# Side-chain replacements in a minibinder against a cystatin-like protein

The target is a cystatin-like protein from sharks (Selachii).

Target sequence: MCTCRVLAVVLAAVCAQTCESPKPSMMGGVERVSVDHPEVLKAAQFAVAEYNKASNDMFASKIVRIVSAQQQAVAGMKYIFEVELGRTQCKQSEVHDLETCDFAATPQKTFCNFVVLSVPWRGQMSLTKTTCRPSNN

Starting binder: SLSPSEQERHKMEAQMMMMKMYPLYAKLVKQGATNEQKVRAFLQHMGGKPEAEPMARQMLREFQEVDREVDEADRRNGGSSSAAAQAAQQQQ

A model of the two together, with the target as the first chain:
Amino acid sequence: MCTCRVLAVVLAAVCAQTCESPKPSMMGGVERVSVDHPEVLKAAQFAVAEYNKASNDMFASKIVRIVSAQQQAVAGMKYIFEVELGRTQCKQSEVHDLETCDFAATPQKTFCNFVVLSVPWRGQMSLTKTTCRPSNN
Amino acid sequence: SLSPSEQERHKMEAQMMMMKMYPLYAKLVKQGATNEQKVRAFLQHMGGKPEAEPMARQMLREFQEVDREVDEADRRNGGSSSAAAQAAQQQQ
């Protein structure tokens, strides 16, 4: 709220000062989060499912490890992941439970950054960013 | 502009309020409530104090901003999702 109350001072100085505090953001800071929380793990698995759907690879990839997980409170929750994916022996068209798929003998590995936006009032998640690069190892 | 410690405290307060308001917001959207109806419901849930009305209105804008961001992401991914676009391509 910006007010130009003349009550306290020479009129000009009060008006200039109080208008510049912008609306505060309700966004939280980015903080590290444990994947032991089911909602965090669910978001990571959602990201991988969306990655596989967008992939031209005939074989599904699954998480080798989650390198980091961060969250940011918005109106909802934003999750920021660094994960390493490895190609499995399962064709995407045949997989029912990715966790039962064995990795290929020499799995092609990929490092991915995912951003997942969890929107509880819509009952959905959205994969809003994907950046993937081949692993050098 | 807020100091780092004030930003941290504001974040916590916003996070707590959003967690409390998720079910109420979802209900109001499903019912087709007007923005004014949503603000009034938020305000009542927050204790009904009139000084909380700017916060209730800001909270509504934050919910609506997220909804807009989801809609934008869906549009950027080809109007639905990359899964839908990929499925259409695979049918060829």
């Amino acid at each position: 709220m910006c007010t130009c109350r003349v009550l306290a001072v020479v009129l000009a100085a009060v008006c200039a000062q109080t208008c510049e505090s912008p609306k505060p953001s309700m966004m939280g800071g980015v903080e590290r989060v444990s994947v032991d929380h089911p909602e965090v793990l669910k978001a990571a698995q959602f990201a991988v499912a969306e990655y596989n759907k967008a992939s031209n690879d005939m074989f599904a990839s699954k998480i080798v490890r989650i390198v980091s997980a961060q969250q940011q409170a918005v109106a909802g929750m934003k999750y920021i992941f660094e994960v390493e994916l490895g190609r499995t022996q399962c064709k995407q068209s045949e997989v029912h439970d990715l966790e039962t798929c064995d990795f290929a003998a020499t799995p092609q590995k990929t490092f991915c950054n995912f951003v997942v936006l969890s929107v509880p009032w819509r009952g959905q998640m959205s994969l809003t960013k994907t950046t993937c690069r081949p692993s050098n190892n | 502009s807020l100091s780092p410690s004030e930003q941290e405290r504001h974040k916590m307060e916003a996070q707590m309020m959003m967690m409390k308001m998720y079910p109420l917001y979802a209900k109001l959207v499903k019912q087709g409530a007007t923005n004014e109806q949503k603000v009034r419901a938020f305000l009542q849930h927050m204790g009904g104090k009139p000084e909380a009305e700017p916060m209730a209105r800001q909270m509504l804008r934050e919910f609506q901003e997220v909804d807009r961001e989801v809609d934008e992401a869906d549009r950027r991914n080809g109007g639905s999702s990359s899964a839908a676009a990929q499925a259409a391509q695979q049918q060829q």

All structures and binding effects here are computed, not measured, and may be mistaken.

## A14M, M59R and V66W

If the starting binder acquires A14M, M59R and V66W, which way does binding move? Downward, the prediction says. Binder Ala14 and Met59 originally meet target Met26, while Val66 nestles among target Val74, Ala75, Val119 and Trp121. The variant cannot be placed reliably. Larger side chains may crowd these nonpolar sites, and the start remains the incumbent, the design each step builds on.

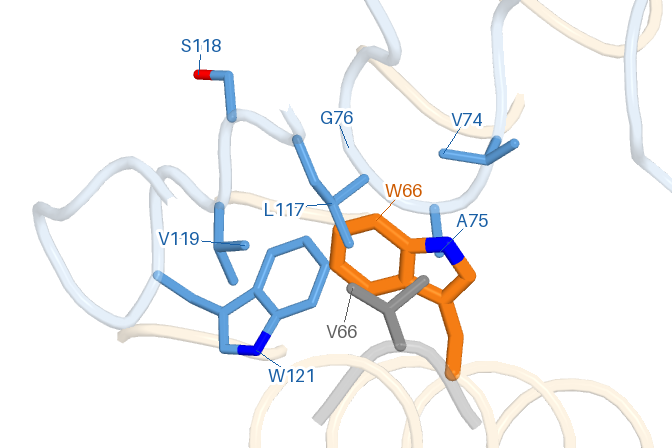
V66W laid onto the earlier pose near target Val74, Val119 and Trp121, with the old side chain gray, the new one orange and target residues blue. Here and below, any dashes link polar atoms that lie close in one sampled model; the description keeps to bonds found in a majority of the models.

## E62P, D71L and Q86L

What do E62P, D71L and Q86L do to complex formation? It is predicted to be disfavoured. In the incumbent, Glu62 lies against target Met26, Asp71 forms a salt bridge with target Arg122, and Gln86 has no lasting contact. No dependable arrangement emerges afterwards. Leucine cannot keep the bridge and proline may distort helix 3, but their effects are not separated.

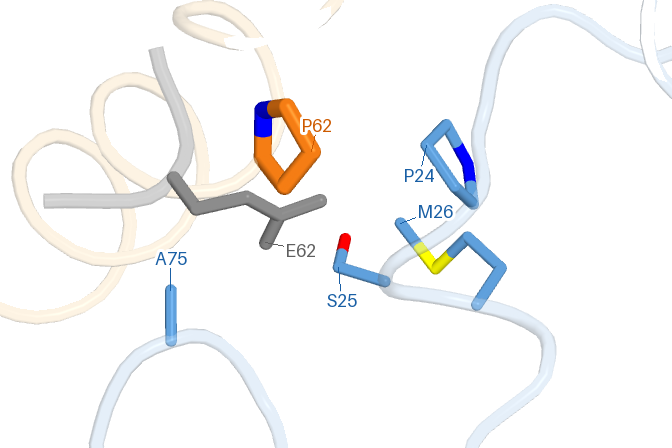
E62P beside target Pro24, Ser25, Met26 and Ala75.

## K11G, M55D and A73G

Do K11G, M55D and A73G improve binding? No, predicted binding worsens. Binder Lys11 touches target Gly28 and pairs with target Glu31, binder Met55 meets target Met26, and binder Ala73 meets target Thr128. The new contacts are uncertain. Glycines could loosen the helices, and aspartate is probably a poor neighbour for methionine.

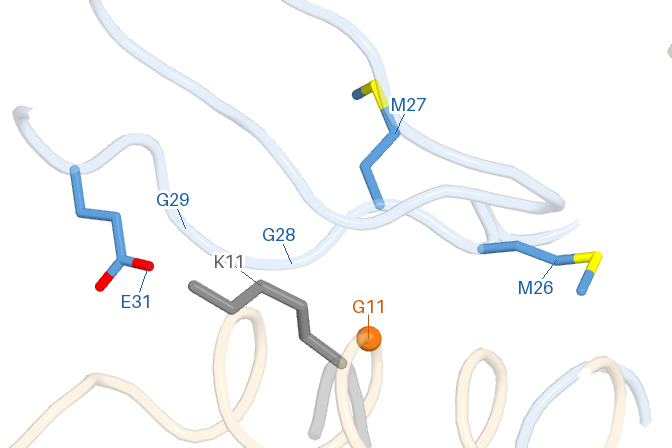
K11G near target Gly28, Gly29 and Glu31.

## F63L

Will the target be held less tightly after F63L? No, it is predicted to be held far more tightly, and this variant becomes the incumbent. Binder Leu63 touches target Ala75 and Trp121, just as phenylalanine does. The binder shifts, bringing its Gln58 against target Pro24 and breaking the salt bridge from its Glu69 to target Lys78. A smaller hydrophobic side chain may settle more easily here, though the contacts do not explain so large a gain.

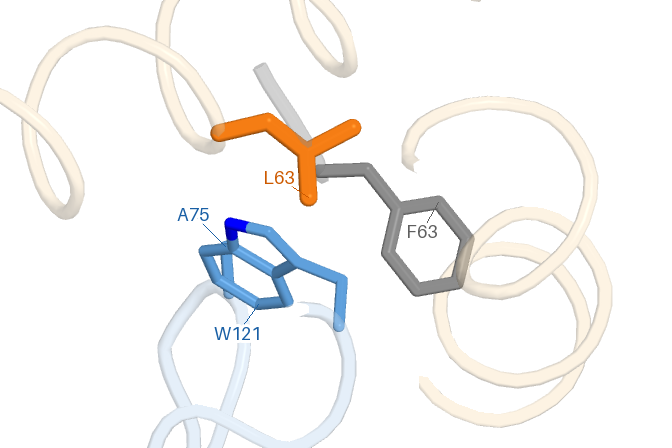
F63L beside target Ala75 and Trp121.

## D67P

Suppose the incumbent takes on D67P: where does binding go? Sharply down, by prediction. Binder Asp67 rests against target Trp121, hydrogen-bonds to it and forms a salt bridge with target Arg122. Proline can supply neither polar interaction and lacks the backbone NH that a helix uses, which may explain why no clear binding mode remains.

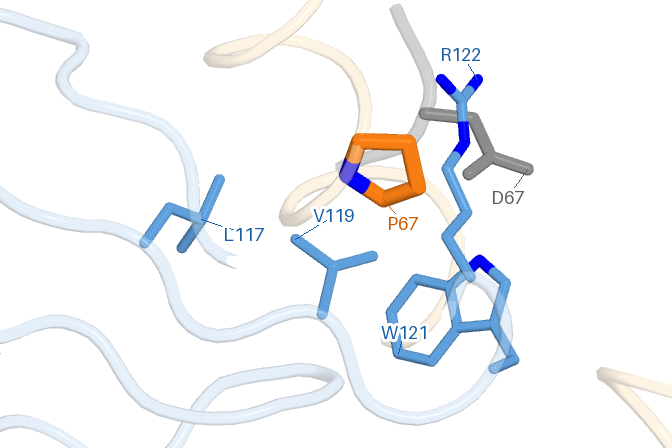
D67P laid onto the earlier pose, with target Leu117, Val119, Trp121 and Arg122.

## L63E

How should complex formation respond to L63E? It is predicted to be strongly disfavoured. Binder Leu63 offers a nonpolar surface to target Ala75 and Trp121, whereas the glutamate variant has no trustworthy placement. Burying a charge without a partner is the likely cost.

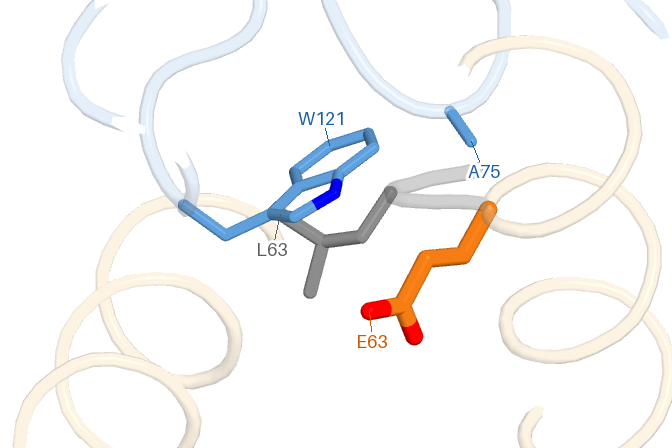
L63E next to target Ala75 and Trp121.

## M18R, M55Q and E69D

Is binding helped by M18R, M55Q and E69D? No, it is computed to be much worse. The incumbent's Met18 spans target Met26 and Ala75, its Met55 also meets Met26, and its Glu69 reaches target Leu117 and Thr128. The variant's position is unresolved. Polar side chains may spoil the hydrophobic surroundings of target Met26, although no single replacement can be blamed.

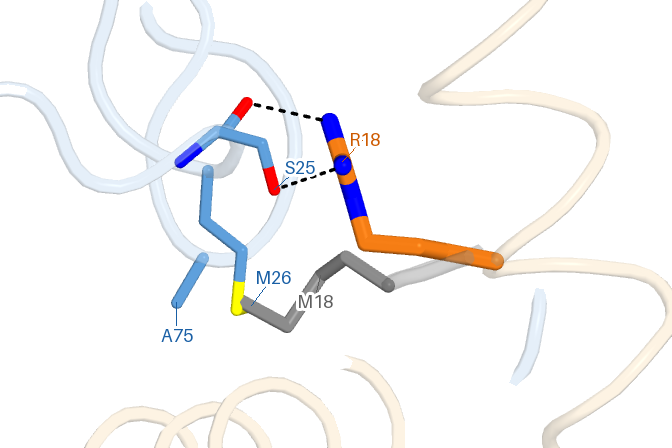
M18R near target Ser25, Met26 and Ala75.

## Q15V

Does Q15V loosen the hold on the target? Yes, the modelled hold is weaker. Binder Gln15 touches target Ala73, but valine finds no consistent partner. The binder also moves, and its Met55 leaves target Met26. A short, branched side chain seems to lack the reach this helix 1 position needs.

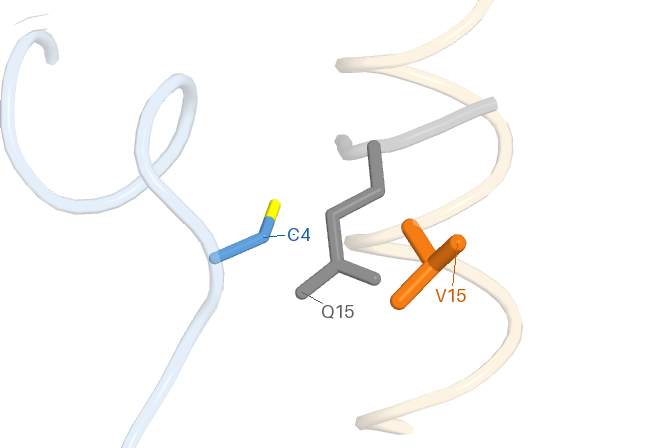
Q15V with the old binder laid onto the new pose and target Cys4 drawn.

## Y22Q, V70M and R76M

With Y22Q, V70M and R76M, which direction would binding take? The prediction is steeply downward. Binder Tyr22 lies against target Pro120 and Trp121 and hydrogen-bonds to the target backbone at Gly76. Binder Val70 meets target Arg122 and Ser126, and binder Arg76 bonds to the backbone of target Thr128. The variant has no reliable geometry, perhaps because separate anchors are disturbed together.

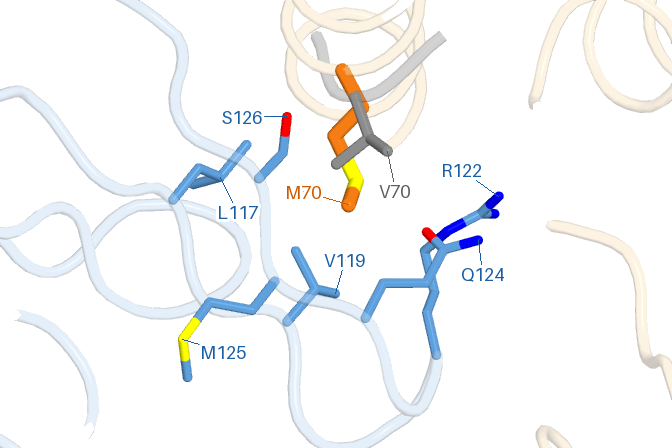
V70M among target Leu117, Val119, Arg122 and Ser126.

## E62V

What would you expect of the complex after E62V? Its formation is predicted to be less favourable. Binder Glu62 both touches target Met26 and hydrogen-bonds to its backbone. In a shifted pose, valine meets target Met27 and Ala75 instead. These nonpolar contacts apparently do not repay what is lost at Met26.

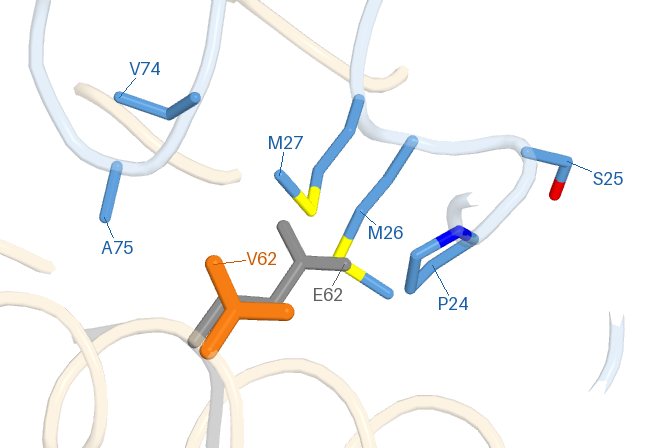
E62V with target Met26, Met27, Val74 and Ala75.

## Y22L, M59W and D74H

Do Y22L, M59W and D74H strengthen binding? No, predicted binding is far weaker. Leucine lacks the ring and hydroxyl of binder Tyr22, and tryptophan adds bulk where binder Met59 meets target Met26. Binder Asp74 only grazes target Arg122, Gln124 and Ser126. Without a credible new arrangement, lost anchoring and crowding both remain possibilities.

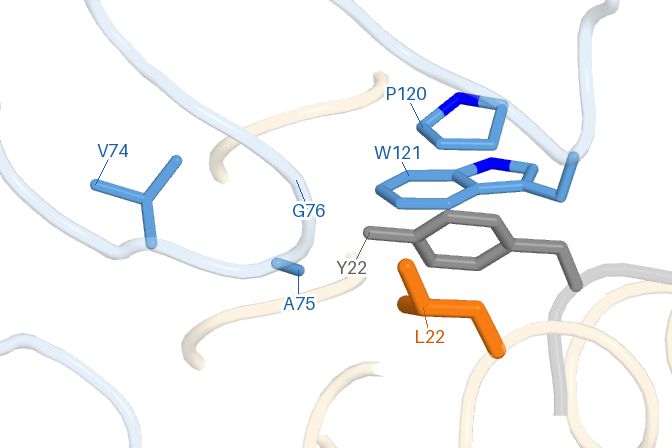
Y22L near target Gly76, Pro120 and Trp121.

## E62P

Will the target be bound less tightly with E62P alone? Yes, far less tightly in the prediction. Proline cannot reproduce the side-chain hydrogen bond from binder Glu62 to target Met26, and the complex is poorly defined. Valine gives up that bond at a smaller cost, suggesting that proline also disrupts helix 3.

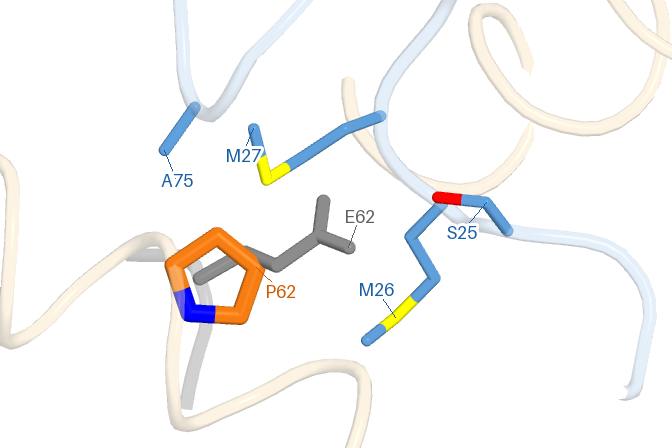
E62P alongside target Ser25, Met26, Met27 and Ala75.

## A85Q

If the incumbent acquires A85Q, how does binding move? Upward, according to the prediction, so A85Q is carried forward with F63L. Binder Ala85, in helix 4, touches target Phe46, whereas glutamine keeps no regular contact. As the binder repositions, its Asn77 gains a hydrogen bond to the backbone of target Leu127 and its Gln58 leaves target Pro24. The benefit appears to be indirect.

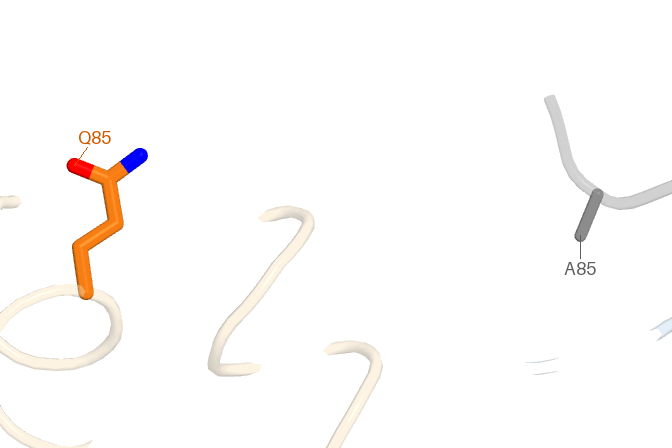
A85Q with the old binder laid onto the new pose and no target residue close enough to draw.

## Y22E

What follows for complex formation from Y22E? It is predicted to suffer greatly. Binder Tyr22 combines ring contacts at target Pro120 and Trp121 with a hydrogen bond to the target backbone. Glutamate puts a charge beside those nonpolar rings, a plausible reason why the variant finds no definite seat.

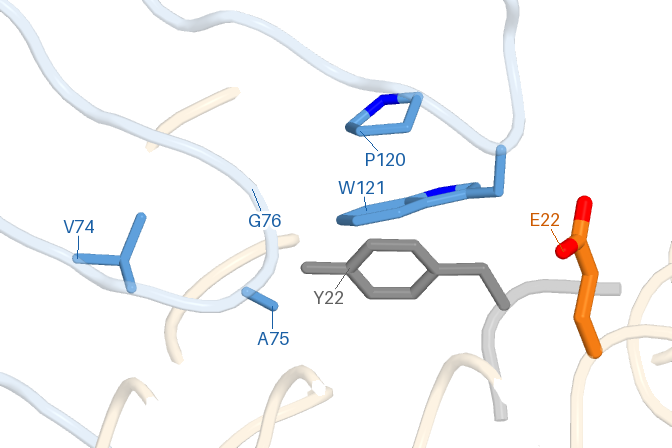
Y22E laid onto the earlier pose, near target Gly76, Pro120 and Trp121.

## K11F, Q15Y and D74S

Can K11F, Q15Y and D74S improve binding? No, computed binding falls a long way. The incumbent's Lys11 and Asp74 only brush the target, while its Gln15 touches target Ala73 and hydrogen-bonds to the backbone of target Met26. Where the replacements sit is unclear. The aromatic rings may fit poorly along helix 1, but this step isolates neither.

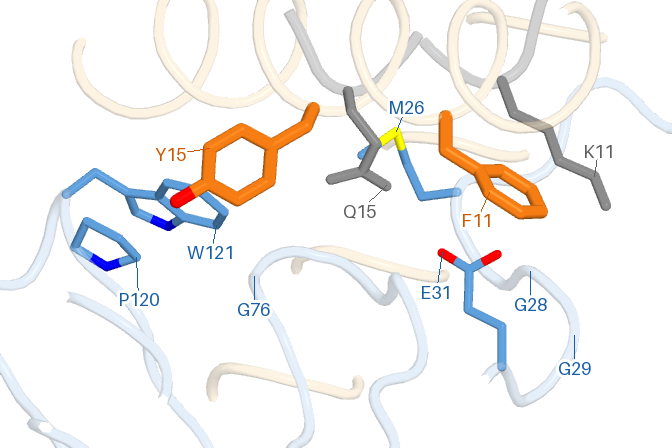
Q15Y and K11F with target Met26, Gly28, Glu31 and Trp121.

## Q15R, A26G and L63F

Is the target bound less tightly after Q15R, A26G and L63F? No, tighter binding is predicted, and all three enter the incumbent. Binder Arg15 keeps the contact with target Ala73 and hydrogen-bonds to the target backbone at Val74, Ala75 and Gly76, in place of Met26. Binder Gly26, like alanine, only skims target Trp121, and the restored Phe63 still meets target Ala75 and Trp121.

The pose adjusts, so binder Tyr22 moves its hydrogen bond from target Gly76 to Ala75, and binder Val66 gains target Val74. Arginine is long and rich in hydrogen-bond donors, which suits a loop's exposed carbonyls. That may drive the gain, but the result belongs to the combination.

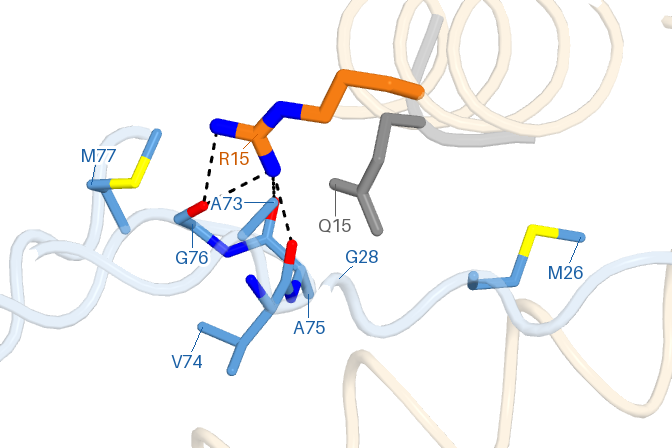
Q15R beside target Ala73, Val74, Ala75 and Gly76.

## M55R, F63M and Q85W

Given M55R, F63M and Q85W, where would binding go? Probably nowhere: the prediction is about level, and the incumbent stays. In a shifted pose, binder Arg55 keeps only a faint version of methionine's contact with target Met26. Binder Met63 retains target Ala75 and Trp121, and Trp85, like glutamine, has no stable partner. Position 63 seems to accept several hydrophobic shapes, though opposing effects could be cancelling.

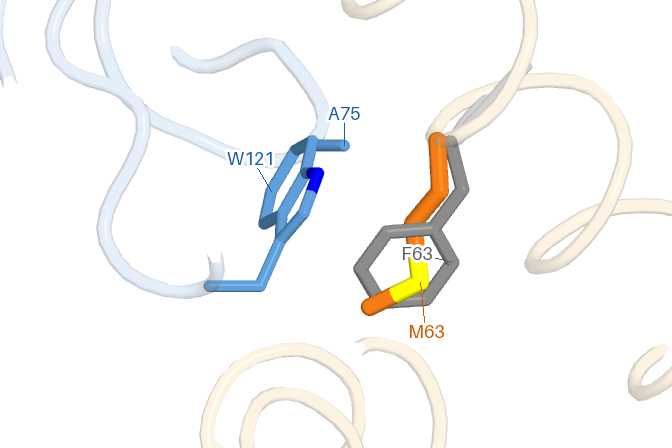
F63M beside target Ala75 and Trp121.

## Y25M

How does complex formation fare with Y25M? It is predicted to be disfavoured. Methionine still touches target Trp121, but the binder shifts. Its Arg15 loses the hydrogen bond to target Gly76, its Asp67 loses the one to target Trp121, and its Tyr22 bonds to target Val74 and Gly76 instead of Ala75. The rigid ring of Tyr25 may help keep this network aligned.

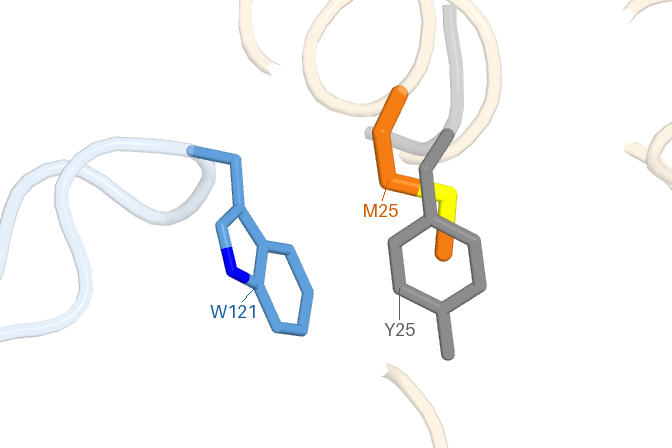
Y25M next to target Trp121.

## D67Y

Does D67Y improve binding? No, it is expected to make binding far worse. Tyrosine removes the charge that pairs binder Asp67 with target Arg122 and adds bulk beside target Trp121, and no convincing complex results. Since proline also fares badly, the small acidic side chain itself probably matters.

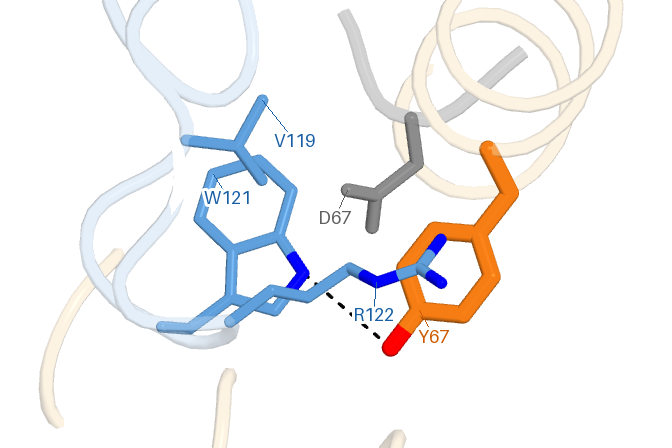
D67Y near target Val119, Trp121 and Arg122.

## The design with Q15R, A26G and A85Q

The best design of the series differs from the start by Q15R, A26G and A85Q, with position 63 back to phenylalanine. It is predicted to bind far better than the start, through a confidently modelled interface.

Its sequence: SLSPSEQERHKMEARMMMMKMYPLYGKLVKQGATNEQKVRAFLQHMGGKPEAEPMARQMLREFQEVDREVDEADRRNGGSSSAAQQAAQQQQ

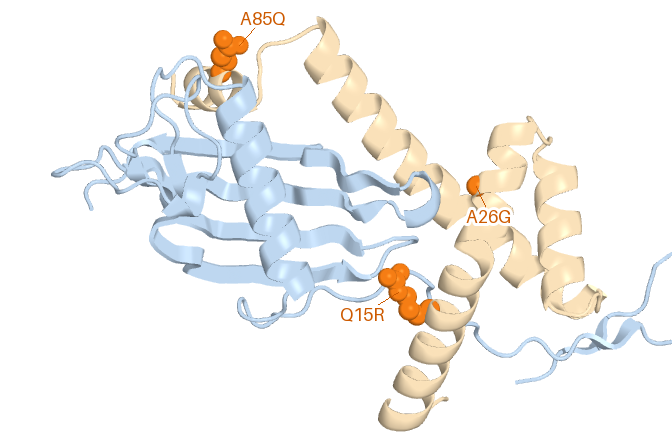
The whole final complex, with the target pale blue, the binder pale orange and side chains that differ from the start as orange spheres.

What, then, does this target want? The predictions favour a largely nonpolar cradle for target Met26, formed by binder Ala14, Met18, Met55 and Met59 and edged by Gln58 and Glu62. Around target Ala75 and Trp121, they favour tyrosines at binder positions 22 and 25, a compact Val66 and a hydrophobic residue at 63. Leucine beats phenylalanine there in the only direct comparison, although the best design carries phenylalanine.

Among polar contacts, they favour a long hydrogen-bond donor at binder position 15, facing the target's Val74 to Gly76 loop, and aspartate at binder position 67, which joins Asp71 in pairing with target Arg122. They argue against proline in helix 3, negative charge at 22 or 63, valine at 15 or 62, and giving up Tyr25 or Asp67. Extra bulk at 14, 59 or 66 also looks unfavourable, though that evidence comes only from combined replacements.